Client: The target is a helicase associated domain-containing protein from Streptomyces erythrochromogenes: MNGRKRHLPRPPGETPAERRAALWDRNLGIAARYAAEHGHLHVPTGCIAEGLRLDAWLYRQRRAWRNGQLTPRQQAALTELGVAVEAPSASMQVPAAGDPG

The starting minibinder is: MSEIVREALEFLGRLYSDKQIYKIGDYYKLVLDRPSPEEKEEFEKMIDKFYDEFDPYDDDSPIDLYIGDGKLPAYVKEEYFEEFLRLRREAKR

Modelled complex:
Amino acid sequence: MNGRKRHLPRPPGETPAERRAALWDRNLGIAARYAAEHGHLHVPTGCIAEGLRLDAWLYRQRRAWRNGQLTPRQQAALTELGVAVEAPSASMQVPAAGDPG
Amino acid sequence: MSEIVREALEFLGRLYSDKQIYKIGDYYKLVLDRPSPEEKEEFEKMIDKFYDEFDPYDDDSPIDLYIGDGKLPAYVKEEYFEEFLRLRREAKR
Repeated sequence: MNGRKRHLPRPPGETPAERRAALWDRNLGIAARYAAEHGHLHVPTGCIAEGLRLDAWLYRQRRAWRNGQLTPRQQAALTELGVAVEAPSASMQVPAAGDPG
Repeated sequence: MSEIVREALEFLGRLYSDKQIYKIGDYYKLVLDRPSPEEKEEFEKMIDKFYDEFDPYDDDSPIDLYIGDGKLPAYVKEEYFEEFLRLRREAKR
């Protein structure tokens, strides 16, 4: 049905969460292709790959990881590409916000 | 244009000279090689504020800011660069 389109199509009724996940997966693919070409993900400052500000994107992923904002699937995917992981500080633990309803 | 994007553009306009700005594809890259401790601290606060409001996973973001190798790099999408220059000029008045 869909041809060899380079853009990520938007299915009807896509939720914001579904769109976010699809975009994240697209960006991971860009990082994966960079790693395959170069053998690493030590991206130089100013690197734009396939229209993605890859240096900035990787910084944001490491920040999100430190802040506990990545899912285990996302952490595993980044680890497979060689992104260094740094565990959150054990001295600070964000309590789960209860759902009052 | 959102309020947080305007604020970030005004912030960036105060930090970079014309010699620190160059075009790469559909973006302008801004690089501050030797930031003062004050500049670095303010940059970190702007990063937190911006990404607290703006989706950090959106590859359509009008700007990016980050810290790497002791430098303060930023990106401004081409379509927002005229607004960046306008805001910078207005801040000098």

All structures and binding outcomes here are computed, with nothing measured.

How does the binder fare with p.Ile24Met, p.Asp48Gln and p.Ile67Ser?

Consultant: It ranks lower than the start and has no reliable pose. Ile24, in the first strand, lies against target Ile48, while loop residue Ile67 grazes target Tyr59. Asp48, in the second helix, forms a salt bridge with target Arg63 that neutral glutamine cannot, though any of these substitutions could be responsible.

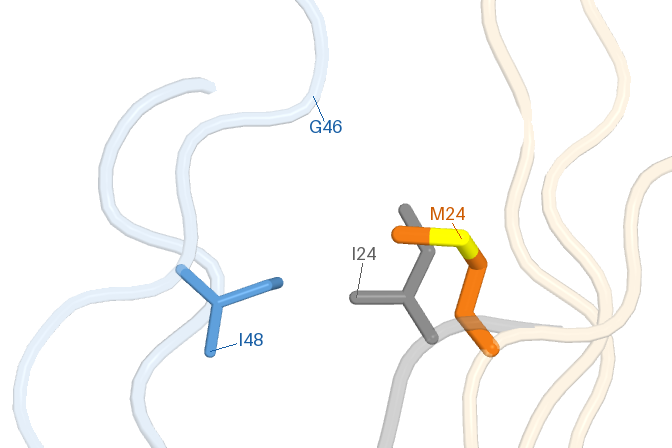
p.Ile24Met beside target Gly46 and Ile48, with the old side chain gray, the new one orange and target residues blue. Each close-up shows one of several predicted models, with close polar atoms joined by dashes; a bond that most other predictions lack is treated as absent in the text.

Client: What about p.Asp55Trp, p.Ser61Ala and p.Asp64Tyr?

Consultant: They are predicted to be strongly deleterious, leaving the placement uncertain. The binder's loop Asp55 pairs with target Arg20, its third-strand Asp64 with target Arg53 and Arg60, and Ser61 makes a backbone hydrogen bond to that Arg53. Trading acids for bulky aromatics probably suits this arginine-rich surface poorly.

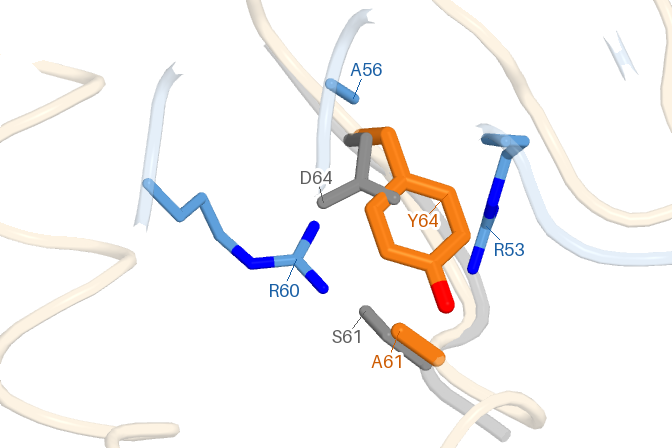
p.Asp64Tyr and p.Ser61Ala laid onto the earlier pose, with target Arg53, Ala56 and Arg60.

Client: And p.Ile47Val, p.Tyr51Phe and p.Pro62Val?

Consultant: This variant scores far below the start, with no dependable pose. In the binder's second helix, Tyr51 rests on target Arg60 and Ile47 brushes target Tyr59 and Arg63; loop Pro62 skims target Arg53. These modest contacts do not explain so large a drop.

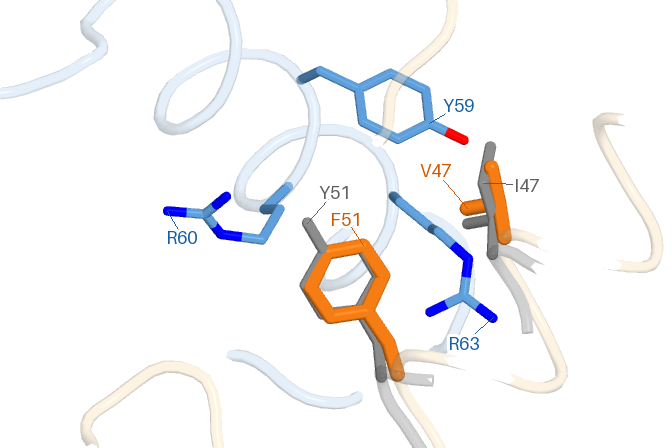
p.Tyr51Phe and p.Ile47Val near target Tyr59, Arg60 and Arg63.

Client: What happens with p.Tyr27Trp, p.Asp59Asn and p.Glu82Pro?

Consultant: The variant ranks far higher and becomes the best design so far. In the second strand, Trp27 covers target Ile48 and Arg53 as tyrosine did, but with a broader ring. Loop residue 59 gives up a salt bridge to target Arg26; as asparagine it hydrogen-bonds to target Asn27, lies against Leu52 and makes a backbone hydrogen bond to Arg53. Position 82, in the third helix, has no lasting contact either way. The pose also moves, so credit cannot be assigned.

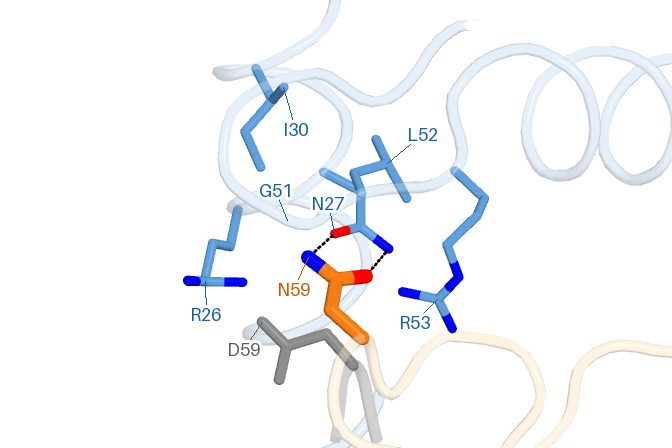
p.Asp59Asn near target Arg26, Asn27, Leu52 and Arg53, with the old binder laid onto the new pose.

Client: How do p.Asp55Asn and p.Asn59Asp compare with that?

Consultant: They give a poorer predicted binder, in a shifted pose. Binder residue 55 leaves target Leu23, and Asp59 retains only a faint touch on target Asn27. Asparagine's amide can donate hydrogen bonds where a carboxylate cannot, which may matter here, although the reversion is not tested alone.

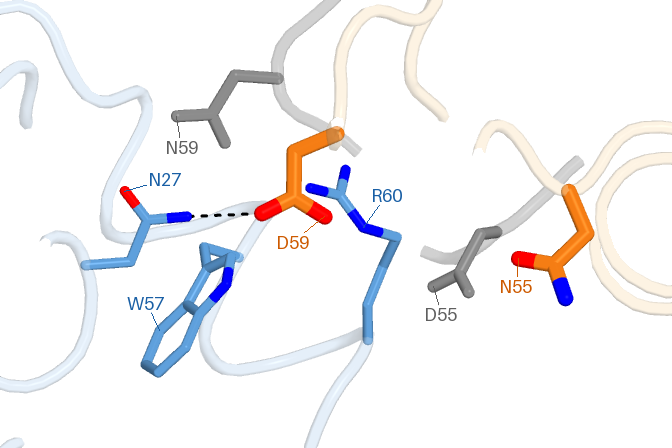
p.Asn59Asp and p.Asp55Asn with target Asn27, Trp57 and Arg60, the old binder laid onto the new pose.

Client: What of p.Asp55Tyr and p.Pro56Tyr in that loop?

Consultant: The pair ranks worse. Binder Tyr55 merely grazes target Arg20 instead of resting on Leu23, while Tyr56 meets Arg20 as proline did. The binder shifts and its Tyr57 loses both those target residues, suggesting that the added rings unsettle the loop.

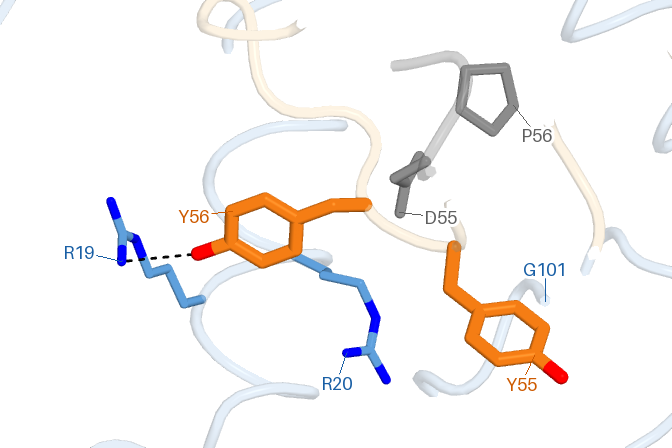
p.Asp55Tyr and p.Pro56Tyr near target Arg19 and Arg20, with the old binder laid onto the new pose.

Client: And p.Val31Ser, p.Glu53Leu and p.Phe54Ile?

Consultant: These score far below the best design so far. Binder loop positions 31 and 54 have no persistent target contact before or after, and helical residue 53 loses only a slight touch on target Arg4. The pose moves, breaking the backbone hydrogen bond between binder Leu65 and target Arg60. Direct contacts explain little; perhaps the binder's own packing suffers.

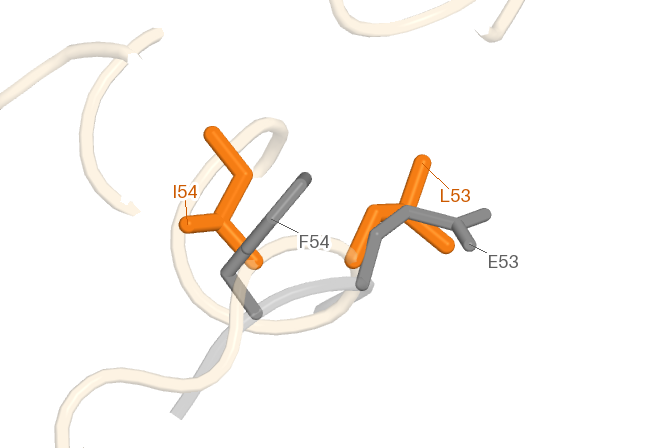
p.Glu53Leu and p.Phe54Ile, with the old binder laid onto the new pose and no target residue near enough to draw.

Client: What do p.Trp27Ala and p.Tyr51Asp do?

Consultant: The variant ranks far lower, and no trustworthy pose emerges. Alanine cannot span target Ile48 and Arg53 like tryptophan, and aspartate is much shorter than the tyrosine that hydrogen-bonds to target Arg60. Losing either ring could account for it.

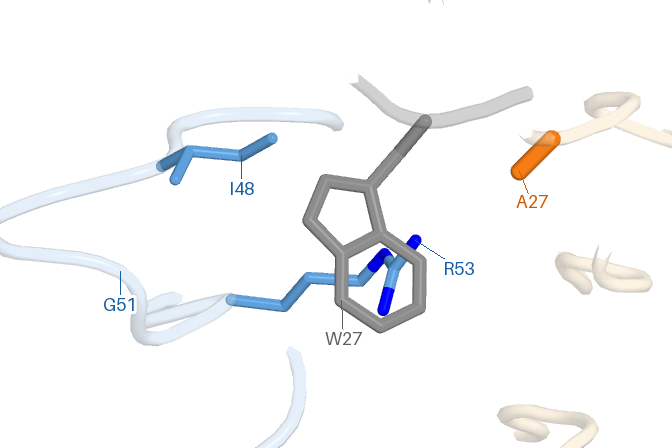
p.Trp27Ala beside target Ile48, Gly51 and Arg53.

Client: How about p.Tyr57Met, p.Asn59Gln and p.Ile67Tyr?

Consultant: Together they are predicted to be strongly deleterious. Binder Met57 keeps target Trp24 and a backbone hydrogen bond to Asn27, but loses Arg20 and Leu23. Binder Gln59 reaches target Arg26 and Gly51 while forfeiting its hydrogen bond to Asn27, so the longer amide may overshoot. Binder Tyr67 adds a backbone hydrogen bond to target Tyr59, evidently without compensating.

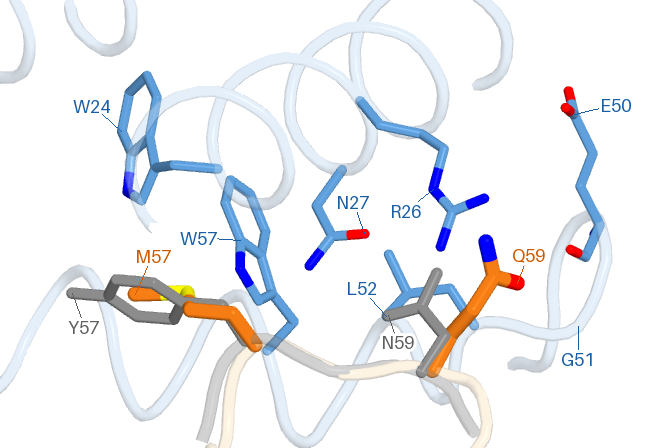
p.Asn59Gln and p.Tyr57Met among target Trp24, Arg26, Asn27, Gly51 and Leu52.

Client: What follows from p.Ile24Val and p.Ile67Pro?

Consultant: This variant ranks better and is now the best design so far. The smaller Val24 preserves contact with target Gly46 and Ile48. Pro67 settles against target Tyr59, where isoleucine scarcely reached, and binder Pro56 and Tyr57 gain contact with target Arg60. Proline sits well on aromatic rings and stiffens loops, a plausible but unisolated contribution.

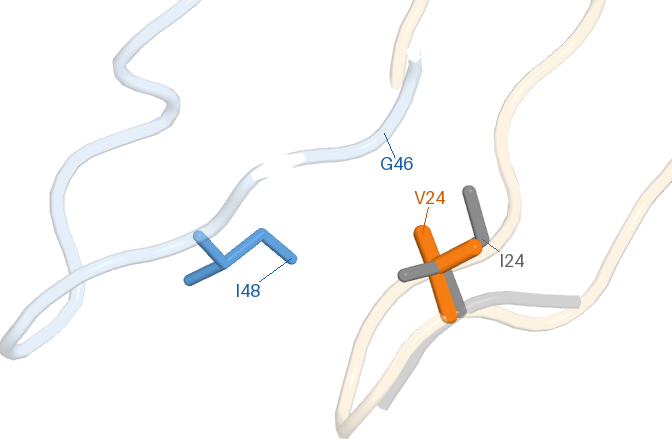
p.Ile24Val beside target Gly46 and Ile48.

Client: And p.Glu44Tyr with p.Pro56Gly?

Consultant: That makes a much poorer predicted binder. Residue 44, in the second helix, loses its light contact with target Arg63. Gly56 exchanges proline's packing on target Arg60 for a backbone hydrogen bond to Arg20, and the pose moves. Glycine may leave this loop too flexible.

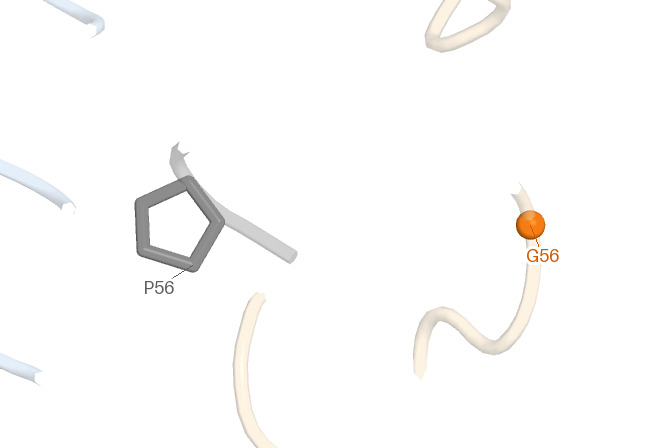
p.Pro56Gly, with the old binder laid onto the new pose and no target residue within drawing range.

Client: What about p.Asp58Gly and p.Tyr66Ser?

Consultant: The result ranks far worse, without a convincing pose. Both binder loop residues have clear roles: Asp58 pairs with target Arg19, and Tyr66 lies over target Ala56 and Tyr59. Glycine lacks the charge and serine the broad surface, so either loss may contribute.

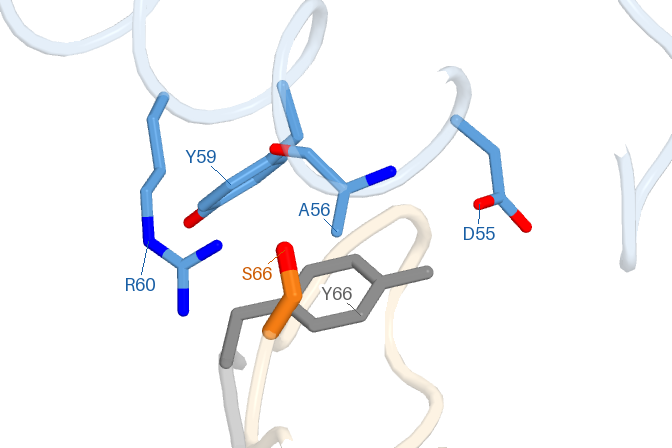
p.Tyr66Ser laid onto the earlier pose, with target Asp55, Ala56, Tyr59 and Arg60.

Client: How do p.Asp55Ser, p.Asp64Glu and p.Gly68Arg fare?

Consultant: They score far below the best design so far, and the binder's position is unresolved. Serine cannot keep binder Asp55's salt bridge to target Arg20. Glu64 retains the charge but may be too long for target Arg53 and Arg60. Arg68 replaces a loop glycine skirting target Tyr59, adding bulk and positive charge near an already basic surface.

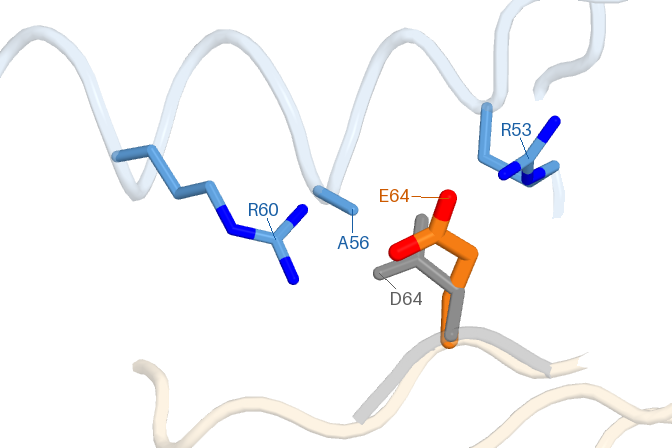
p.Asp64Glu laid onto the earlier pose, with target Arg53, Ala56 and Arg60.

Client: And p.Lys29Leu with p.Tyr57Asn?

Consultant: The pair is predicted to be beneficial and carries forward. In the second strand, Leu29 rests on target Thr45, replacing lysine's hydrogen bond there and its salt bridge to target Asp55. Binder Asn57 gives up target Arg20, Arg60 and Gln61, but keeps Trp24 and the backbone bond to Asn27, gains Leu23 and hydrogen-bonds to Trp57. A compact amide may suit that spot. Binder Glu44 also gains a salt bridge to target Arg63.

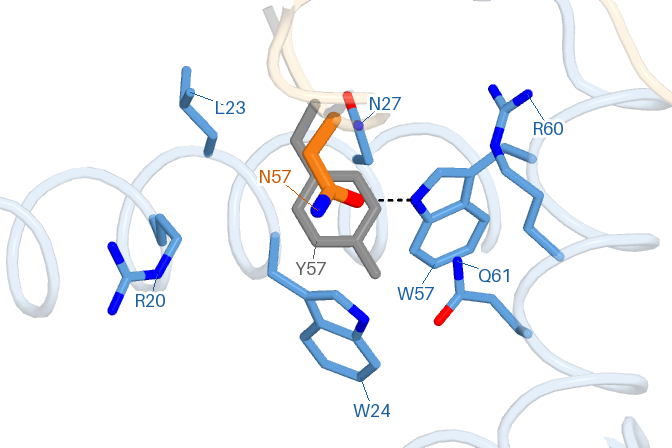
p.Tyr57Asn among target Leu23, Trp24, Asn27, Trp57 and Arg60.

Client: What do p.Asp55Arg and p.Tyr75Val bring?

Consultant: A far lower rank and a displaced pose. Binder Arg55 loses aspartate's faint contacts with target Arg20 and Leu23, possibly through charge repulsion. In the fourth strand, Tyr75 spans target Gly46, Ile48, Arg53 and Asp55, hydrogen-bonding to the Gly46 backbone and to Asp55. Valine, short and without a hydroxyl, reaches only Arg53.

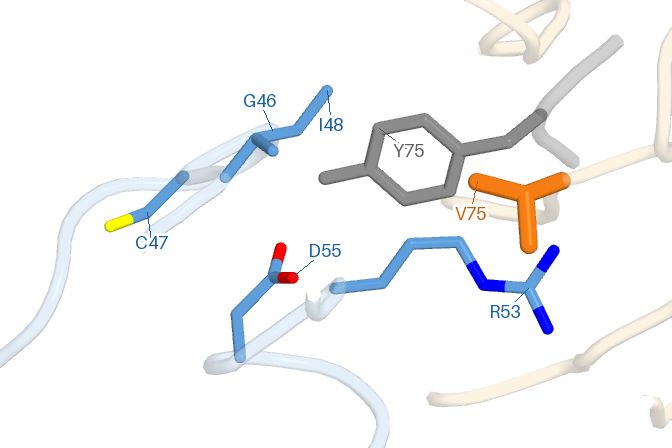
p.Tyr75Val near target Gly46, Ile48, Arg53 and Asp55.

Client: And p.Phe54Gln with p.Pro56Asp?

Consultant: This variant ranks lower. Binder residue 54 still makes no lasting contact, while Asp56 loses proline's packing and backbone hydrogen bond with target Arg60. Binder Asp58 also parts from target Arg19, suggesting that the loop's shape matters more than extra negative charge.

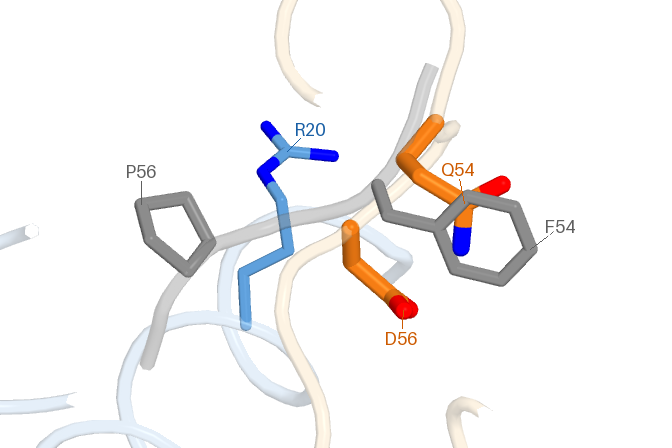
p.Pro56Asp and p.Phe54Gln near target Arg20, with the old binder laid onto the new pose.

Client: Which design is best overall?

Consultant: The one combining p.Ile24Val, p.Tyr27Trp, p.Lys29Leu, p.Tyr57Asn, p.Asp59Asn, p.Ile67Pro and p.Glu82Pro. It ranks far above the start, with a confidently predicted interface: MSEIVREALEFLGRLYSDKQIYKVGDWYLLVLDRPSPEEKEEFEKMIDKFYDEFDPNDNDSPIDLYPGDGKLPAYVKEEYFPEFLRLRREAKR

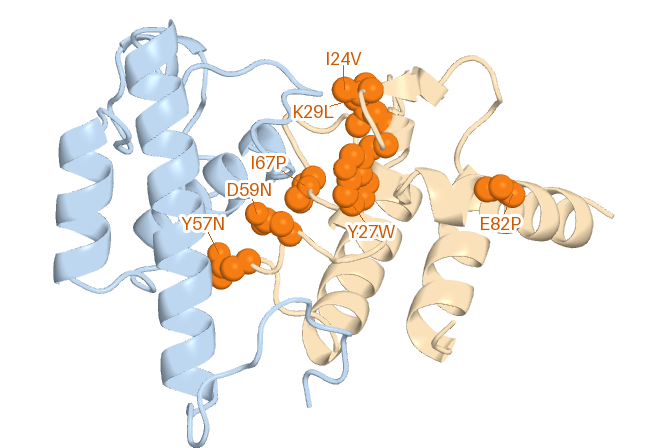
The final complex, target pale blue and binder pale orange, with side chains that differ from the start as orange spheres.

Client: So what does this target want from a binder?

Consultant: The predictions favor nonpolar and aromatic cover for the target loop from Thr45 to Arg53, supplied by binder Val24, Trp27, Leu29, Pro73 and Tyr75. They favor acids facing target arginines: Glu44 at Arg63, Asp58 at Arg19, and Asp64 at Arg53 and Arg60. Compact amides at binder positions 57 and 59 suit the region around target Asn27, while Pro56 meets target Arg60, and Tyr66 and Pro67 meet target Tyr59.

They disfavor shrinking the binder's aromatics at 27, 51, 66 and 75, lengthening Asn59 or Asp64, and replacing Phe54, Asp55 or Pro56. Every variant changes several residues together, so each of these preferences is an inference.